The target is a DUF3253 domain-containing protein from Sphingomonadales.

Target sequence: MTASARHTVLALLAKRTADATICPSEVARAMTGSEEPWRDAMPMVHAAVDALLGEGQLKLSWKGAVLTERNGPYRIGRK

Starting minibinder sequence: MDEAMEILFEIKEMEDSEEKIDALDWIYEVIWISGSTKLKNDFIKTLKELLKNGKGKLSKEAIKAAKELLKEIS

Backbone model:
């Protein structure tokens, strides 16, 4: 469920240092466990990321450059 | 779709194994959504090239991820 994706994003960010980033596939893998097809969770991860970004609770980057919206590959970081 | 093709071409210039895999995961999703045969064929070609030329340049995790993607797309 999407609530699970949101929780997982925030939980993973909380475990990392303030400067660290995570990728969306890491979130999907954490949601589904190692033996499930984790790619099926990716749309839910992207939706949760979009919501959290709009709420100002995270930032997105790619190749070290901050993104204002999600249009391509991205990494997730603490605000 | 044109952005996915551009990113696919840029993969050779990326030095970071994680960036390459993150980009490939995104392009895979674009292929799935669009159904583009051209992007799919170029994606497969790029994956095969990375695995052929990437020993010593890619992390073990990146090699595993690239093999998984090639299996899933094929």
């Amino acid at each position: 469920m999407t609530a699970s994706a949101r929780h997982t994003v925030l939980a993973l960010l909380a475990k990392r240092t303030a400067d660290a980033t995570i990728c969306p596939s890491e979130v999907a893998r954490a949601m589904t466990g190692s033996e499930e097809p984790w790619r099926d969770a990716m749309p839910m991860v992207h939706a949760a990321v979009d919501a959290l970004l709009g709420e100002g609770q995270l930032k997105l980057s790619w190749k070290g450059a901050v993104l204002t919206e999600r249009n391509g590959p991205y990494r997730i970081g603490r605000k | 779709m044109d952005e996915a093709m551009e990113i696919l071409f840029e993969i050779k210039e990326m030095e970071d194994s994680e960036e390459k895999i993150d980009a490939l995961d995104w392009i895979y999703e674009v292929i799935w959504i669009s159904g583009s045969t051209k992007l799919k064929n170029d994606f497969i070609k790029t994956l095969k090239e990375l695995l052929k030329n990437g020993k010593g340049k890619l992390s073990k995790e990146a090699i595993k991820a690239a093999k998984e993607l090639l299996k899933e797309i094929s």

All structures, and all gains, losses and neutral results described here, are computed rather than measured.

## Mutant 1: E29->D

With E29->D in helix 2, the binder ranks lower than the starting design, which remains the parent. Binder E29 lies against target M42 and H46 and hydrogen-bonds to the histidine, whereas the mutant cannot be placed reliably on the target. Aspartate keeps the charge but is one methylene shorter, which suggests that reach matters here.

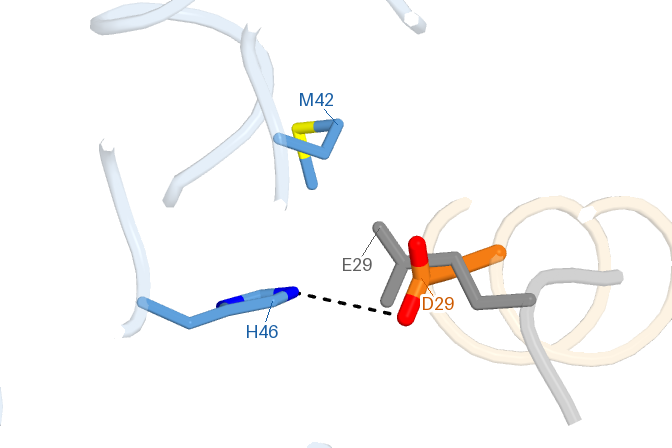
Binder change E29->D is shown with target M42 and H46, with the old side chain in gray, the new one in orange and target residues in blue. Each close-up shows one of several predicted models, with close polar atoms joined by dashes; the text counts only contacts that most of the models share.

## Mutant 2: D2->I

The change D2->I, in the binder's N-terminal loop, leaves the ranking essentially unchanged and is not kept. Neither side chain makes a persistent contact with the target, which may be why exchanging a charge for a hydrophobic group matters little in this parent.

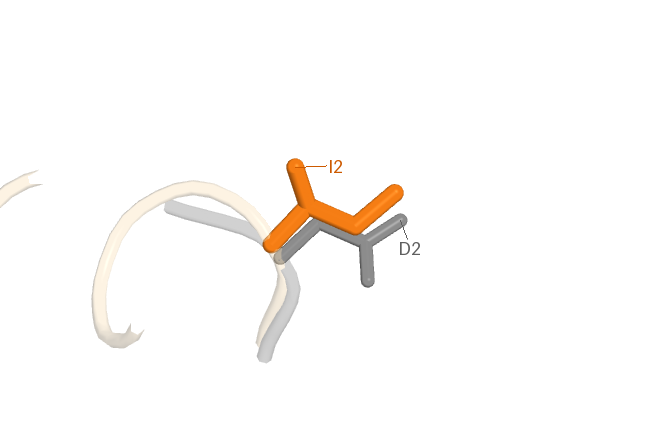
Binder change D2->I is shown, with no target residue near enough to draw.

## Mutant 3: A4->P

A4->P, in helix 1, is predicted to improve binding, and this mutant becomes the parent. Neither alanine nor proline engages the target steadily. However, binder D2 now rests against target N71 and G72 and forms a backbone-to-backbone hydrogen bond with N71. Proline restricts the backbone and is often tolerated near the start of a helix, so it may hold the N-terminus in a shape that suits this target loop.

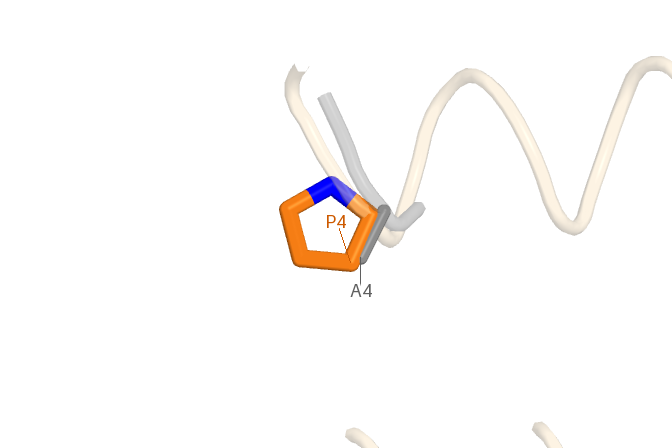
Binder change A4->P is shown, with no target residue within drawing range.

## Mutant 4: W32->R

The mutant carrying W32->R in helix 2 ranks higher and is the new parent. Binder W32 has no stable partner on the target, while R32 forms a salt bridge with target D40. The gain plausibly comes from replacing an unengaged aromatic ring with a long, positive side chain that can reach a nearby carboxylate.

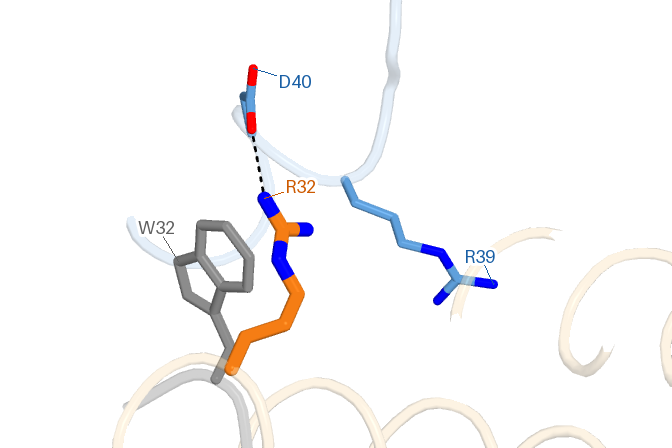
Binder change W32->R is shown with target R39 and D40.

## Mutant 5: A23->L

A23->L, in helix 2, ranks far lower and is discarded. Binder A23 sits against target W62. Leucine keeps that contact and also reaches target P73, but binder D2 loses its hydrogen bond and packing at target N71 and G72. The larger side chain may act as a wedge, adding a local contact at the expense of the fit elsewhere.

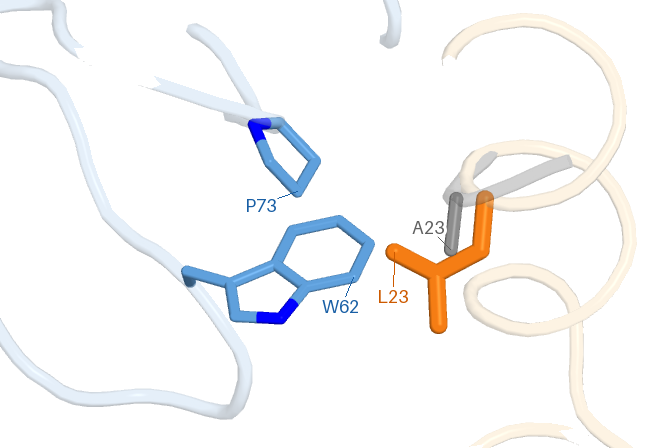
Binder change A23->L is shown with target W62 and P73.

## Mutant 6: D25->Y

Introducing D25->Y into helix 2 is predicted to impair binding severely, so the parent stands. Binder D25 forms a salt bridge with target R39, and with tyrosine there is no dependable model of the complex. Both the lost negative charge and the added bulk could contribute.

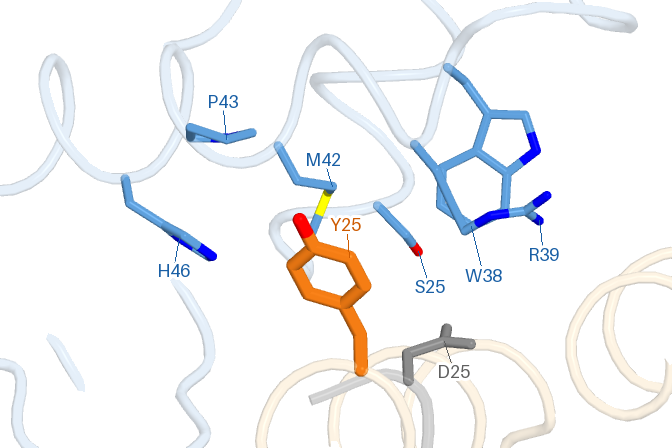
Binder change D25->Y is shown with target S25, W38, R39, M42, P43 and H46.

## Mutant 7: W26->S and Y28->W

Together, the helix 2 changes W26->S and Y28->W rank far worse, and neither is retained. In the parent, binder W26 covers target G72 and P73, and binder Y28 leans on target R39. The mutant's position on the target is uncertain. Serine cannot supply the broad surface that tryptophan lays over a glycine-proline loop, and a larger ring may fit poorly beside the arginine, but this mutant does not separate the two effects.

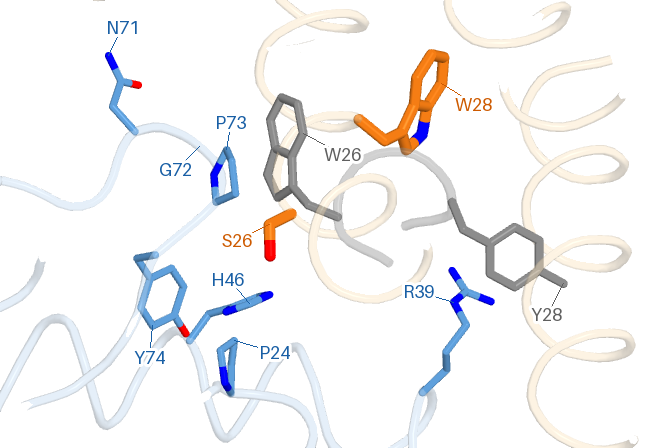
Binder changes W26->S and Y28->W are shown with nearby target residues, including R39, G72 and P73.

## Mutant 8: E19->D and D25->E

Combining E19->D and D25->E in helix 2 gives a mutant that ranks better, and both changes pass into the parent. Binder E19 lies against target W62 and K63, which the shorter D19 only grazes. Binder E25 preserves the salt bridge with target R39 and adds packing against target W38, while binder E68 in helix 4 also pairs with R39. The extra reach at position 25 is a plausible source of the gain, although neither change is tested alone.

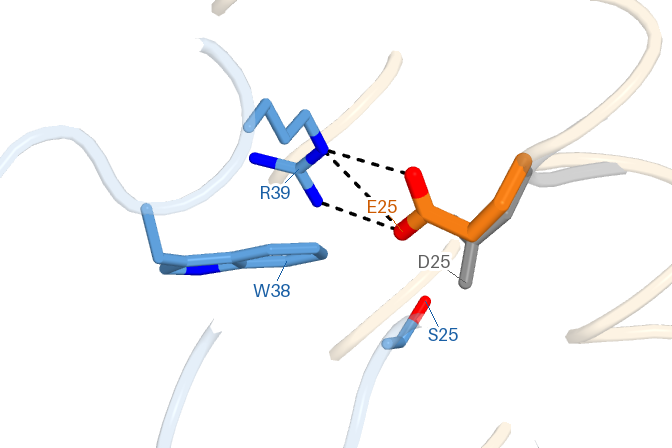
Binder change D25->E is shown with target S25, W38 and R39.

## Mutant 9: E18->W and D22->N

The pair E18->W and D22->N, both in helix 2, ranks much lower and is dropped. Binder E18 and D22 each form a salt bridge with target R75, and both bridges disappear. W18 merely brushes that arginine, while N22 stays against target C23 and W62 and hydrogen-bonds to the backbone of target Y74. Binder E68 gains a salt bridge with target R29. These additions apparently cannot make up for leaving R75 without its acidic partners, though each change's share is unknown.

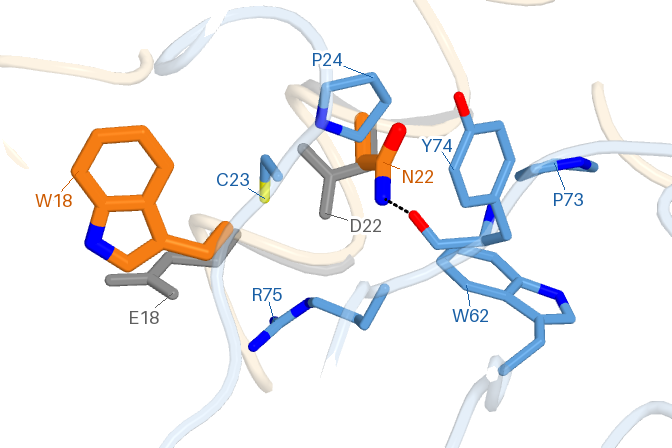
Binder changes E18->W and D22->N are shown with nearby target residues, including C23, W62, Y74 and R75.

## Mutant 10: E29->Q

E29->Q, in helix 2, is predicted to impair binding and is not adopted. Glutamine still touches target M42, but it gives up glutamate's contacts with target H46 and hydrogen-bonds to the backbone of target R39 instead. Binder E72 also loses its salt bridge with R39. Binder I7, E25 and R32 gain contacts with target P73, R39 and D40, respectively. Because the two side chains are similar in length, the result suggests that the carboxylate itself matters beside H46.

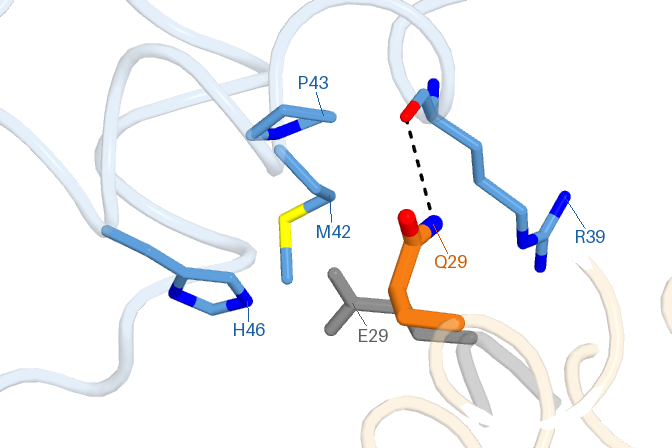
Binder change E29->Q is shown with target R39, M42, P43 and H46.

## Mutant 11: D22->F

With D22->F in helix 2, the design ranks far worse, leaving the parent in place. Phenylalanine maintains contact with target C23 and W62 and lies against target R75, but it cannot form aspartate's salt bridge. Binder D16 now pairs with R75, and binder I7 meets target P73. Elsewhere, binder E25 loses target W38, binder E68 loses its bridge to target R39, and binder R32 comes close to the like charge of R39. A small acid seems to suit this site better than a ring that disturbs the wider interface.

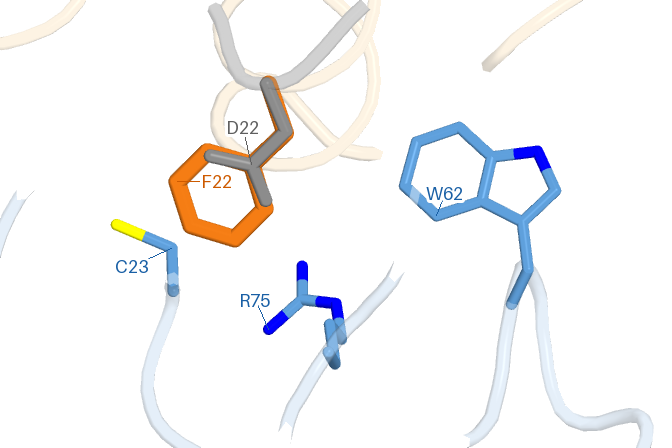
Binder change D22->F is shown with target C23, W62 and R75.

## Mutant 12: A23->L and E25->M

The helix 2 combination of A23->L and E25->M is predicted to impair binding greatly and is set aside. In the parent, binder A23 meets target W62, and binder E25 engages target W38 and R39. No trustworthy bound arrangement emerges for the mutant. Leucine alone is already damaging in mutant 5, so any further cost from methionine, which cannot form the salt bridge, is unresolved.

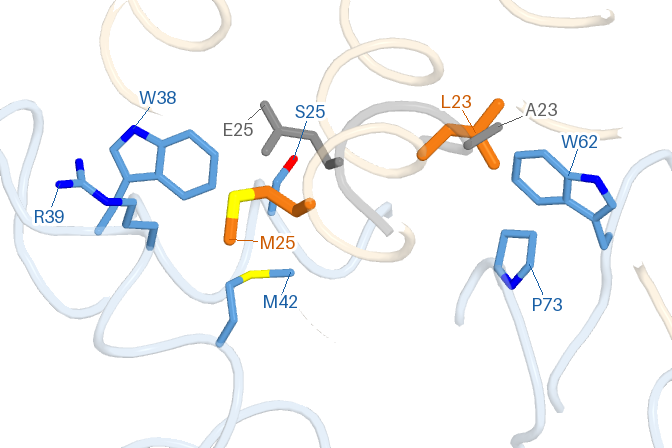
Binder changes A23->L and E25->M are shown with target S25, W38, R39, M42, W62 and P73.

## Mutant 13: M1->S and A23->I

A mutant with M1->S at the N-terminus and A23->I in helix 2 ranks far lower, and the parent is kept. Binder M1 makes glancing contact with target N71, whereas serine has no lasting contact. I23 still meets target W62, but binder D2 loses its hold on target N71 and G72. The same loss with leucine in mutant 5 points to bulk at position 23, although M1->S may contribute.

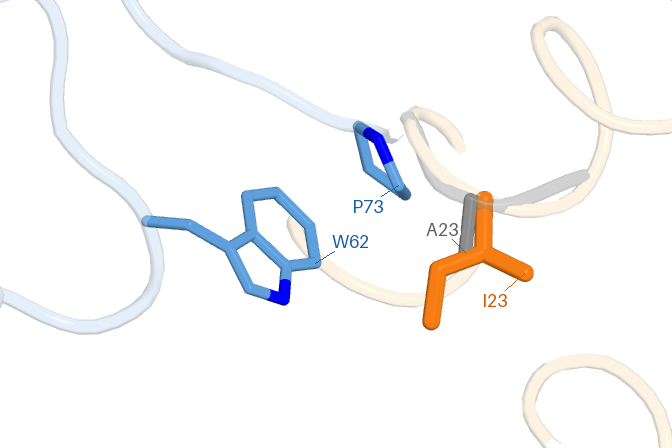
Binder change A23->I is shown with target W62 and P73.

## Mutant 14: W26->T

W26->T, in helix 2, ranks much worse and is not carried forward. Without the binder's indole ring over target G72 and P73, the complex cannot be modelled with confidence. This single change supports the inference that position 26 needs a large, flat side chain, and it agrees with the serine-containing mutant 7.

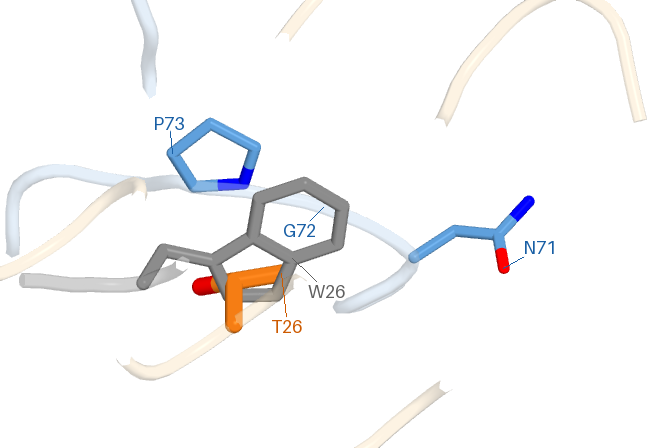
Binder change W26->T is shown with target N71, G72 and P73.

## Mutant 15: Y28->R

The change Y28->R in helix 2 is predicted to impair binding sharply, and the parent stays. Binder Y28 rests against target R39, while the mutant has no well-defined placement. Arginine removes the aromatic surface and probably puts a positive charge next to R39, where repulsion would be expected.

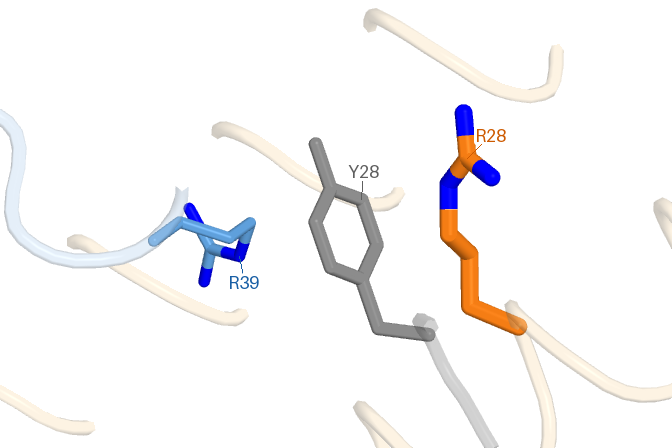
Binder change Y28->R is shown with target R39.

## Mutant 16: E29->D

Made in the current parent, E29->D ranks far lower and is not kept. Aspartate retains the hydrogen bond to target H46 but loses glutamate's packing against target M42 and H46. Binder E25 and L69 gain packing against target R39, and binder R32 pairs with target D40, without offsetting the loss. As in mutant 1, the longer side chain appears to provide a fit that charge alone does not.

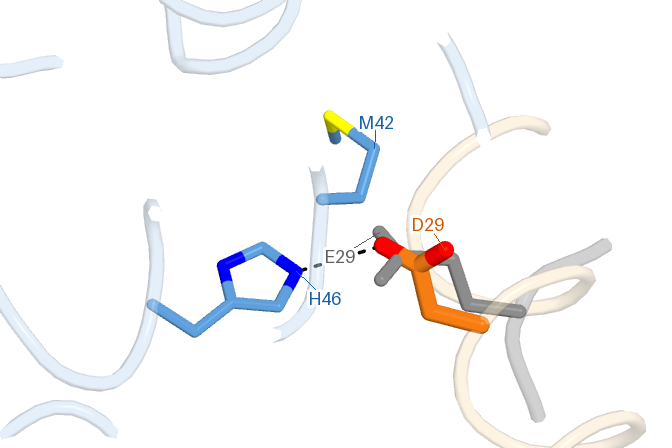
Binder change E29->D is shown with target M42 and H46.

## Resulting design

Mutant 8 is the best design overall. It carries A4->P, E19->D, D25->E and W32->R, ranks far higher than the starting design, and has a confidently predicted interface.

Final sequence: MDEPMEILFEIKEMEDSEDKIDALEWIYEVIRISGSTKLKNDFIKTLKELLKNGKGKLSKEAIKAAKELLKEIS

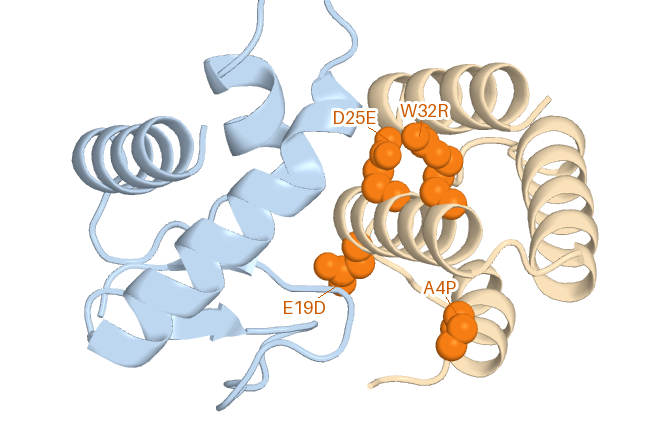
The whole final complex is shown with the target in pale blue, the binder in pale orange and the side chains that differ from the start as orange spheres.

## What the predictions favor

The predictions favor a binder whose helix 2 presents acidic side chains to the target's arginines. Binder E18 and D22 pair with target R75, while binder E25, supported by E68 and E72 from helix 4, pairs with target R39. Close packing accompanies these charges: a small A23 against target W62, a broad W26 over target G72 and P73, and an aromatic Y28 beside target R39. At binder position 29, glutamate appears to offer both the length and the charge suited to target M42 and H46.

At the edges, proline is favored at binder position 4, probably because it helps binder D2 meet target N71 and G72. Arginine is favored over tryptophan at binder position 32, although its bridge to target D40 is not a steady feature of the final model.

The predictions disfavor removing the acids that face target R39 and R75, enlarging binder A23, shrinking binder W26, placing arginine at binder position 28, and shortening or neutralizing binder E29.